Side-chain choices for a minibinder against a bacterial monooxygenase

This site on a bacterial monooxygenase posed a problem of mixed chemistry. It was largely helical, with alanines and a proline offering small nonpolar surfaces among aspartate, glutamate and lysine side chains. A binder had to cover the former while accommodating the charges of the latter. All structures here were computed, so every effect on binding is a prediction and not a measurement.

Target sequence: MELISTHSTCKDSNLMPKLTIIADITAKSDQVELVKTELIKLIETTRAEEGCVQYDLHQDNENPAHFLFFELWESRDLWQAHMAAPHLAEFKAATEGAVEDIVIHEMTQVA

Starting binder, 89 residues: GRRPMSPAEERLKALIAENVERILRLAFPGDEEKRRRKLREYLSWHMAKLERMGVDYERAAEAAEEYLRSGRGGVMDMLDAILRAGRER

Modelled complex:
């Protein structure tokens, strides 16, 4: 019996490979509250974007300047449209000079 | 009333539009009206931001062209390269 047969019975549009994004954002130590405020502003608009499945902001318990977005997108193409959107560009403008580092990991869920 | 665009600004706008159109065509392949609306919105915002930042349009257009030739994707990554090249004057 092939395990593939159980997967093939799912017919909705969400069968397209999902994309996991792990975005690590480190604020400069004296800009933590500004960066946090601006990151929170992204959430409502981003969760309403086509293709956004999950968009959750976390703050590191050991380093308060470090934030993490856990994101799920229906496709990389839809995530790329998000990355080009004005509200993301507004975040970058509002936090200019306040962010020490941003690292984005594009991943595929395996389990 | 916007001022007339210089040739360099027009070129930069066309380069950004090319990248945005490609991204939107991939993201929304079945919805031409949505793509047209989003292109107008995205492009208008990005060009207004570049004007507010005072970028050198000739340097910005050169950076945009190099980015597109590289085959690298992201519109935001291209915009970052444009800002870096155009603001450091």
């Amino acid at each position: 019996m092939e395990l593939i047969s159980t997967h093939s019975t799912c017919k909705d549009s969400n069968l397209m490979p999902k994309l996991t994004i792990i975005a690590d954002i480190t604020a400069k130590s004296d800009q933590v509250e500004l960066v946090k405020t601006e990151l929170i502003k992204l959430i409502e608009t981003t969760r309403a974007e086509e293709g956004c499945v999950q968009y959750d902001l976390h703050q590191d318990n050991e380093n308060p300047a470090h934030f993490l977005f856990f994101e799920l997108w229906e496709s990389r193409d839809l995530w790329q449209a998000h990355m080009a959107a004005p509200h993301l560009a507004e975040f970058k403008a509002a936090t200019e000079g306040a962010v020490e580092d941003i690292v984005i990991h594009e991943m595929t869920q395996v389990a | 009333g916007r001022r007339p665009m210089s040739p360099a600004e027009e070129r930069l706008k066309a380069l950004i539009a090319e990248n945005v159109e490609r991204i939107l065509r991939l993201a929304f392949p079945g919805d031409e009206e949505k793509r047209r609306r989003k292109l107008r919105e995205y492009l208008s915002w990005h060009m207004a931001k570049l004007e507010r930042m005072g970028v050198d349009y000739e340097r910005a257009a050169e950076a945009a062209e190099e980015y597109l030739r590289s085959g690298r994707g992201g519109v935001m990554d291209m915009l970052d390269a444009i800002l870096r090249a155009g603001r450091e004057r």

In the starting model, the binder's first helix and the following loop lay against target Asp77, Leu78, Gln80 and Ala81. Helix 2 crossed the target around Ala84 and Pro86, and helix 4 reached target Lys92 and Glu96. Each candidate was made from the incumbent, the best design so far, and compared with it.

1. Phe28Lys was predicted to bind far more weakly than the starting design. The phenylalanine, in the loop after helix 1, had rested against target Glu50 and Leu78, and the mutant could not be placed reliably. Lysine might seem a natural partner for that glutamate, but it probably could not replace a ring lying against leucine.

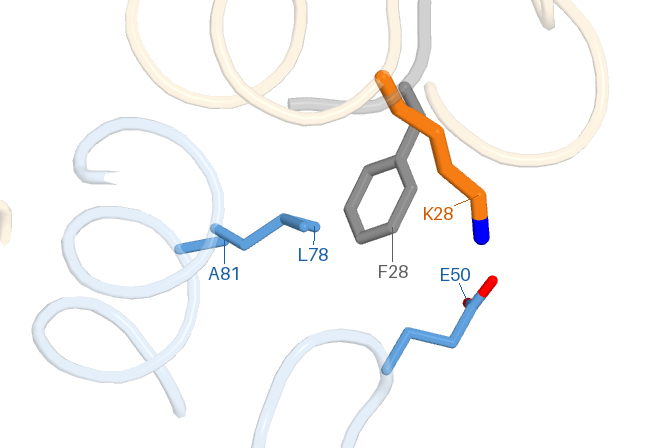
Phe28Lys laid onto the earlier pose, with the old side chain gray, the new one orange, and target Glu50, Leu78 and Ala81 blue. The close-ups each come from a single predicted structure, whose polar contacts are dashed; the text goes by what most predictions agree on, which may be fewer bonds.

2. Lys34Met + Asp80Ser weakened predicted binding greatly. Binder Lys34 on helix 2 had formed a salt bridge with target Glu50, and binder Asp80 on helix 4 another with target Lys92. Neutral replacements could sustain neither pair, and no convincing complex emerged. Which loss mattered more remained unresolved.

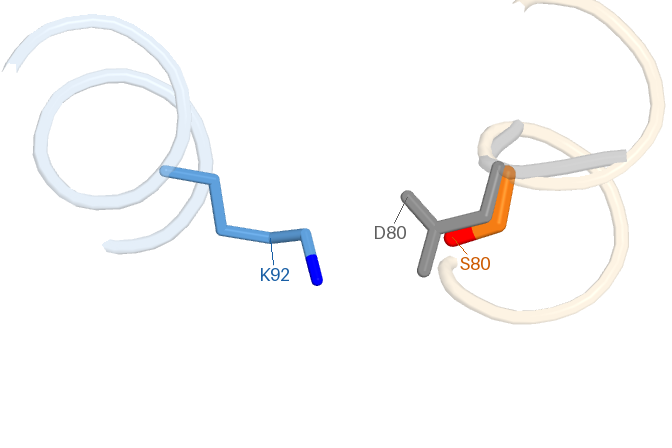
Asp80Ser beside target Lys92, with the variant laid onto the earlier pose.

3. With Lys49Asp + Arg87Tyr, the design was expected to bind much more weakly, and its placement became uncertain. Binder Lys49 on helix 2 had only grazed target Ala89 and Ala93, whereas Arg87 on helix 4 had paired with target Glu96. Losing that salt bridge, setting a carboxylate beside the alanines, or both could have been responsible.

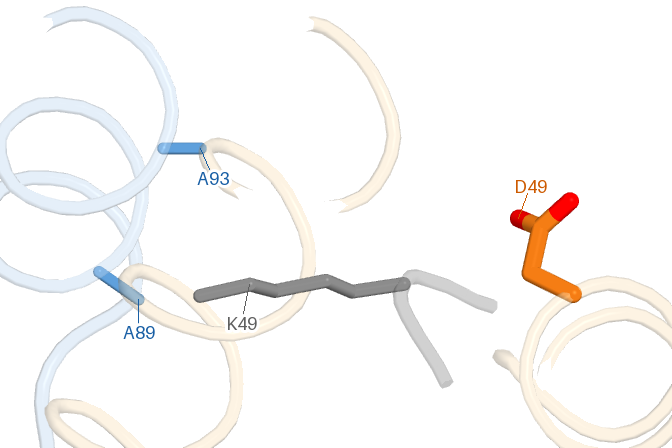
Lys49Asp near target Ala89 and Ala93, superimposed on the earlier pose.

4. Trp45Arg brought a large drop in predicted affinity. The tryptophan on helix 2 had covered target Pro86, Ala89 and Glu90, and the arginine version found no dependable orientation. Despite the nearby glutamate, a long charged side chain was presumably a poor match for proline and alanine.

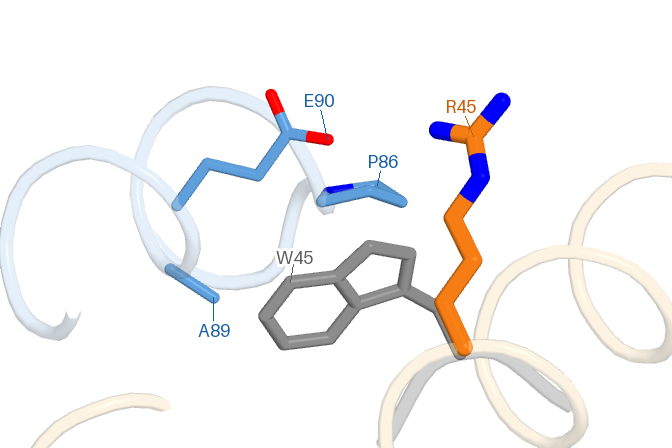
Trp45Arg overlaid on the earlier pose, with target Pro86, Ala89 and Glu90.

5. The Ala27Asn candidate was predicted to bind far more weakly. At the end of helix 1, the alanine's methyl group had sat against target Asp77 and Leu78. The mutant gave no trustworthy arrangement to inspect, but a larger, polar amide plausibly lacked room there.

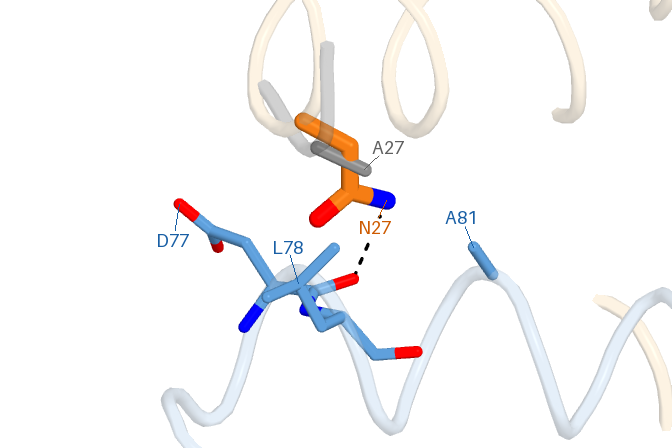
Ala27Asn beside target Asp77, Leu78 and Ala81.

6. For Ile23Tyr, modelled binding was much weaker, so the starting design remained the incumbent. The isoleucine on helix 1 had contacted target Gln80 and Ala81, and with tyrosine the docking became doubtful. A long, rigid phenol may not have fitted where the compact branched chain did.

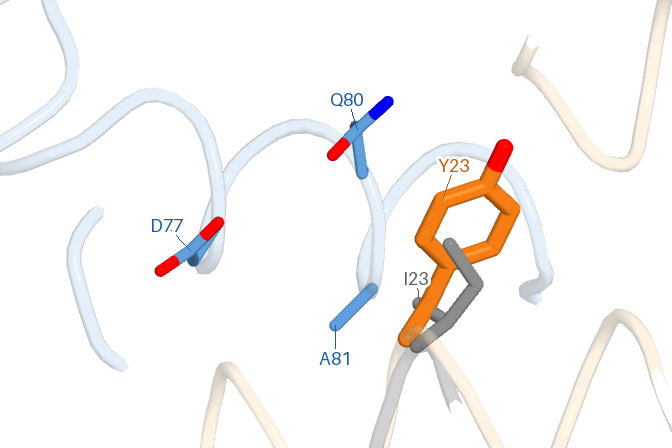
Ile23Tyr with target Asp77, Gln80 and Ala81.

7. Trp45Ala was predicted to bind more tightly and became the incumbent. Alanine kept the contact with target Pro86 but gave up Ala89 and Glu90. Elsewhere, binder Ile23, His46 and Lys49 gained packing against target Ala84, Pro86 and Ala89, respectively, while binder Met76 left target Met83. Removing the bulky indole seemed to let neighbouring side chains settle onto the surface, a relief that the long arginine would not have offered.

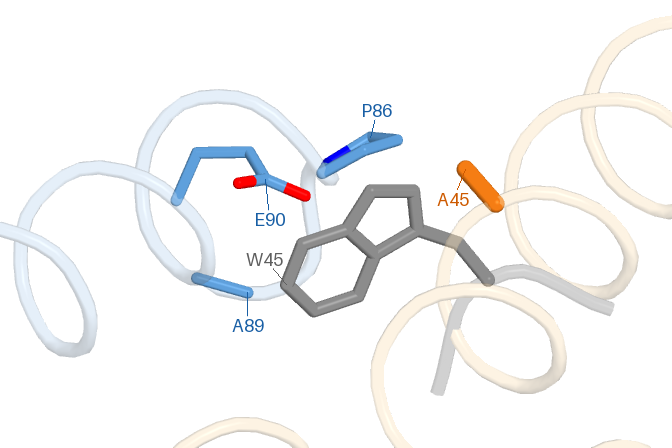
Trp45Ala facing target Pro86, Ala89 and Glu90.

8. Adding Lys49Leu gave a design expected to bind far more tightly, and the mutation was carried forward. Where lysine had touched target Ala89, leucine spanned both Ala89 and Ala93. Their methyl groups likely suited a nonpolar partner that could cover them without burying a charge. Binder Phe28 also gained target Ala81 and binder Met53 reached target Glu96, although binder His46 and Met76 lost contact with target Pro86 and Ala89, respectively.

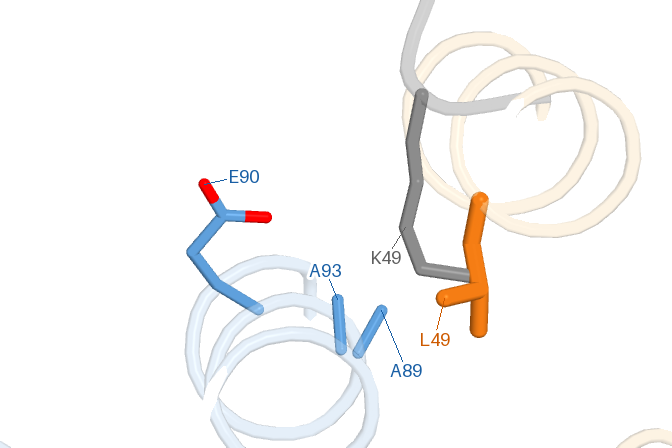
Lys49Leu with target Ala89, Glu90 and Ala93.

9. Asp77His, on the binder's helix 4, left predicted binding essentially unchanged and was not retained. Neither side chain engaged the target consistently, which probably explained the tolerance. A new contact between binder Glu41 and target Pro86 brought no evident benefit.

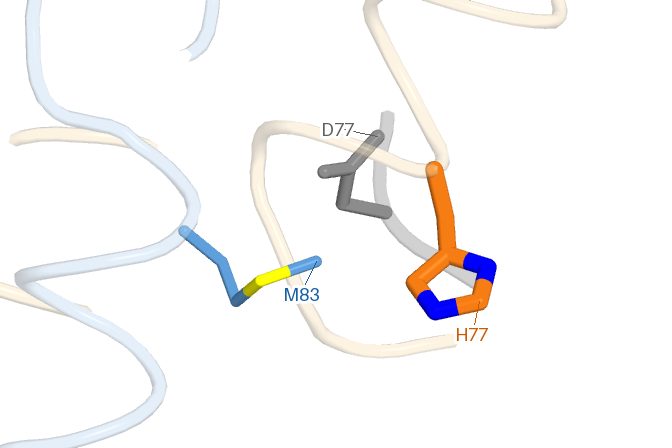
The binder's Asp77His mutation, shown with target Met83.

10. Leu26Arg was predicted to bind about as tightly as the incumbent, which stayed in place. Arginine preserved this helix 1 position's packing against target Asp77 and added a salt bridge to it. Such a pair can yield little overall, because both charges must give up some interaction with water, and that may have applied here.

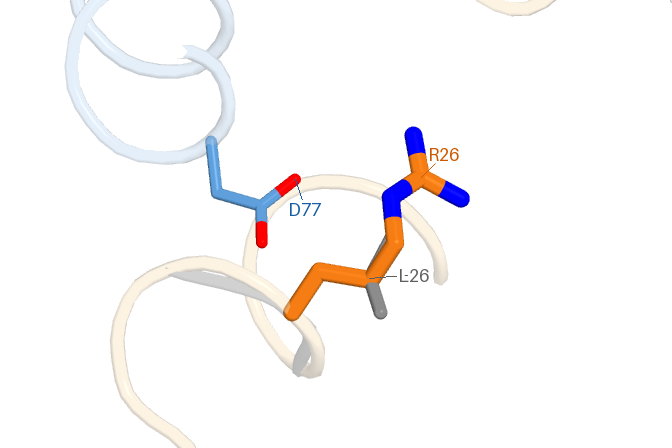
Leu26Arg next to target Asp77.

11. With Tyr42Arg, the binder was computed to bind more weakly. The tyrosine on helix 2 had hydrogen-bonded to the backbone of target Ala81 and lain across Ala81, Ala84, Ala85 and Pro86. Arginine kept the hydrogen bond but packed only against Ala85 and Pro86, and binder Phe28 lost target Ala81. The bond alone apparently could not stand in for the ring's coverage.

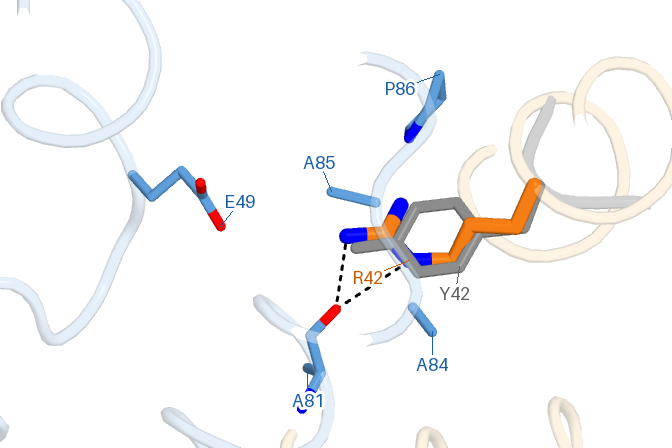
Tyr42Arg with target Glu49, Ala81, Ala84, Ala85 and Pro86.

12. Tyr42Glu lowered predicted affinity sharply. Of the tyrosine's contacts, glutamate retained only target Pro86, and binder Met53 parted from target Glu96. A charged carboxylate cannot donate a hydrogen bond to a backbone carbonyl, and it was probably costly to hold against this nonpolar patch.

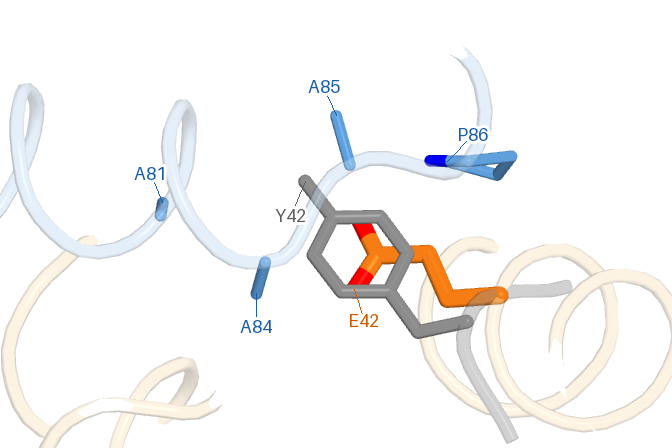
Tyr42Glu opposite target Ala81, Ala84, Ala85 and Pro86.

13. Tyr42Leu was expected to bind far more weakly, with no well-defined binding mode. Hydrophobicity by itself therefore seemed insufficient. Leucine lacked the reach and flat face with which tyrosine had covered the target's alanines and Pro86, as well as the hydroxyl for a hydrogen bond.

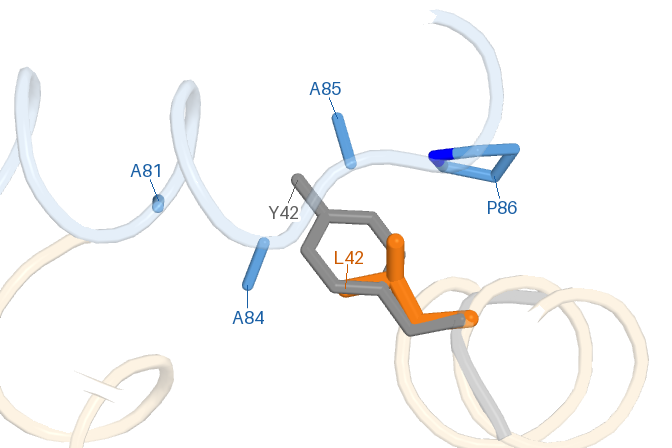
Tyr42Leu placed on the earlier pose, with target Ala81, Ala84, Ala85 and Pro86.

14. Leu26Lys + Val75Met was predicted to bind more tightly, and both mutations entered the incumbent. Lysine maintained the leucine's contact with target Asp77. On helix 4, the valine no longer had a steady partner by this stage, whereas methionine reached target Ala84; binder Glu41 also picked up target Pro86. A longer, flexible nonpolar chain closing a gap was a plausible explanation, but neither mutation was tested alone, so the gain belonged to the pair.

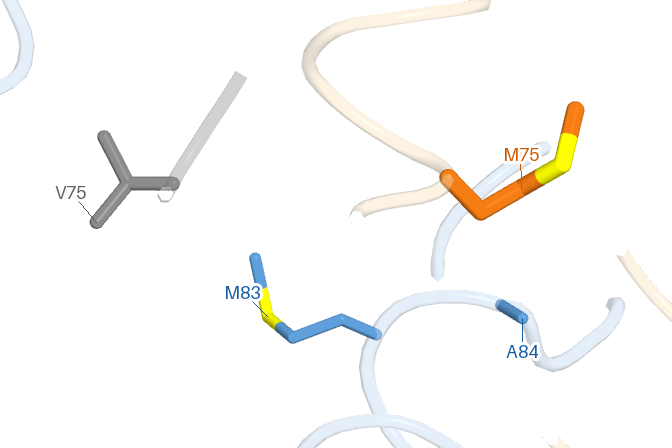
Val75Met near target Met83 and Ala84, with the old binder laid onto the new pose.

15. Ala27Ile made modelled binding much weaker. The incumbent's alanine touched target Leu78, while isoleucine touched both Asp77 and Leu78, and the binder shifted. Binder Lys26 gained a salt bridge to target Asp77, and binder Tyr42 and Met75 gained packing against target Ala81. However, binder Ile23 came away from target Gln80 and Ala81, and binder Glu41 from target Pro86. The branched side chain appeared to wedge helix 1 out of place, at a cost the new contacts did not repay.

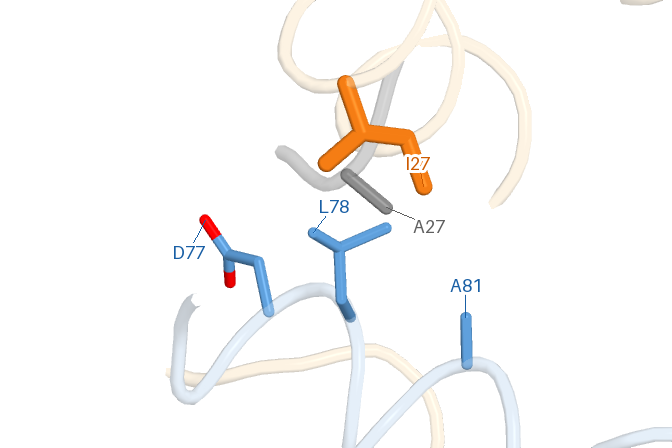
Ala27Ile alongside target Asp77, Leu78 and Ala81.

16. Leu79Met made no appreciable difference to predicted affinity, and leucine was kept. On helix 4 it had leaned against target Lys92, whereas methionine found no lasting partner. The salt bridge from binder Arg52 to target Glu90 also disappeared, suggesting that neither contact was essential.

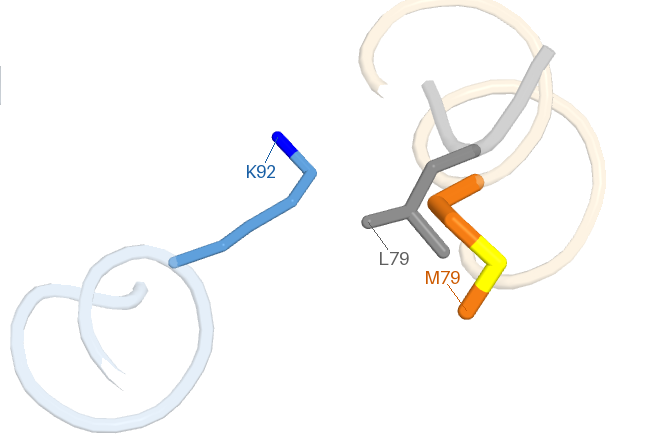
Leu79Met shown with target Lys92.

17. The Ala27Arg candidate was computed to bind far more weakly and could not be docked with any certainty. Target Glu50 and Asp77 offered possible charge partners, but arginine had to fit where a methyl group had met target Leu78. Together with asparagine and isoleucine, it pointed to a limit on size, whatever the chemistry.

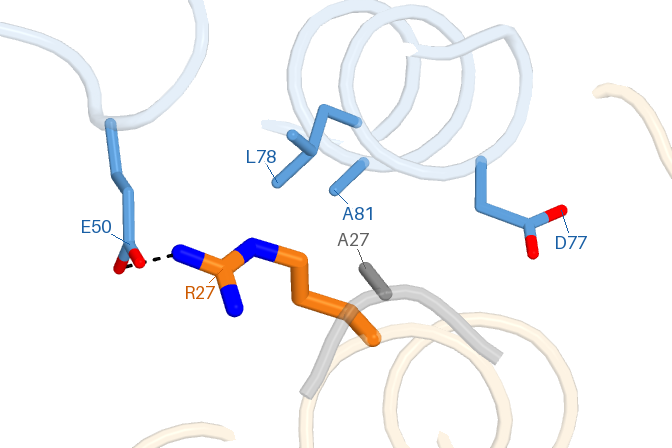
Ala27Arg with target Glu50, Asp77, Leu78 and Ala81.

18. Tyr42Trp roughly matched the incumbent in predicted binding and did not displace it. Tryptophan lost the hydrogen bond to target Ala81 but packed against that residue, along with Ala84, Ala85 and Pro86. Binder Ile23 and His46 gained contacts with target Ala84 and Pro86, respectively, while binder Glu41 and Met53 lost theirs with target Pro86 and Glu96. Across the substitutions at this position, a broad aromatic face seemed to matter more than the hydrogen bond.

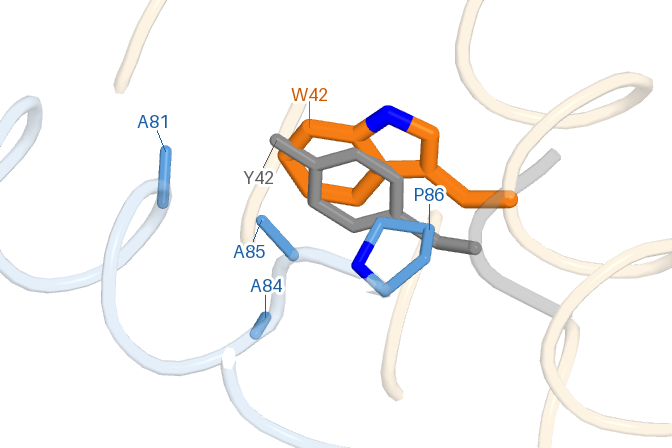
Tyr42Trp beside target Ala81, Ala84, Ala85 and Pro86.

19. His46Ser was predicted to bind more weakly and was set aside. The histidine on helix 2 had hydrogen-bonded to the backbone of target Ala84, while serine, probably too short, made no persistent contact. Binder Glu41, Met53 and Leu79 also lost target Pro86, Glu96 and Lys92, respectively, although binder Asp80 gained packing against that lysine.

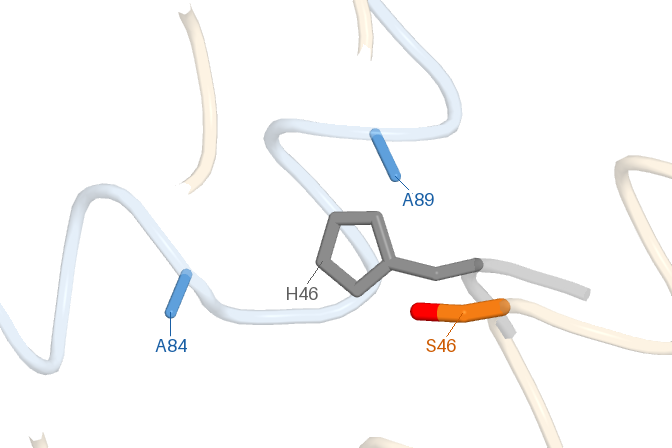
His46Ser near target Ala84 and Ala89.

The best design overall was candidate 14, carrying Leu26Lys + Trp45Ala + Lys49Leu + Val75Met. It was predicted to bind far more tightly than the starting design, and its interface was modelled with confidence.

Final sequence: GRRPMSPAEERLKALIAENVERILRKAFPGDEEKRRRKLREYLSAHMALLERMGVDYERAAEAAEEYLRSGRGGMMDMLDAILRAGRER

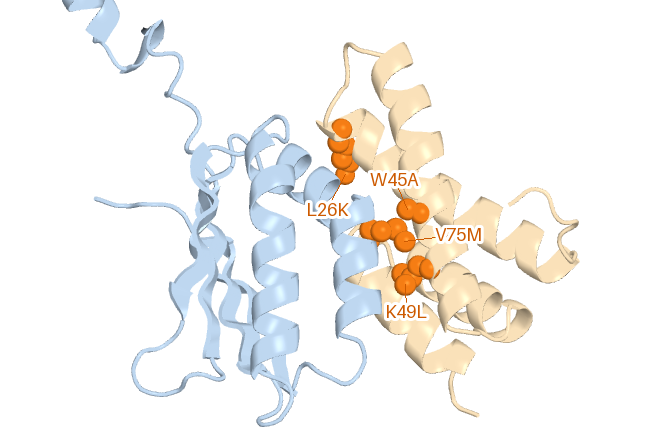
The final complex, with the target pale blue, the binder pale orange, and side chains that differ from the start as orange spheres.

For this target, the predictions favored close nonpolar coverage of the alanine-rich surface, chiefly by helix 2. That meant tyrosine or tryptophan at binder position 42, a small alanine at 45 against target Pro86, and leucine at 49 over target Ala89 and Ala93. Histidine at binder position 46 supplied a hydrogen bond to the target backbone. Around helix 1, the preferred binder residues were isoleucine at 23, alanine at 27 and phenylalanine at 28, the last two sharing target Leu78. Binder Met75, against target Ala84, was favored in combination with Lys26.

The favored designs also kept salt bridges from binder Lys34, Asp80 and Arg87 to target Glu50, Lys92 and Glu96, respectively, although none was tested in isolation. On the binder, the predictions argued against enlarging position 27, putting tyrosine at 23, shortening 46 to serine, or giving up the aromatic rings at 28 and 42. They likewise disfavored positive charge at 27, 28 and 45, where fitting the nonpolar surface appeared to count for more than having an acidic target residue nearby.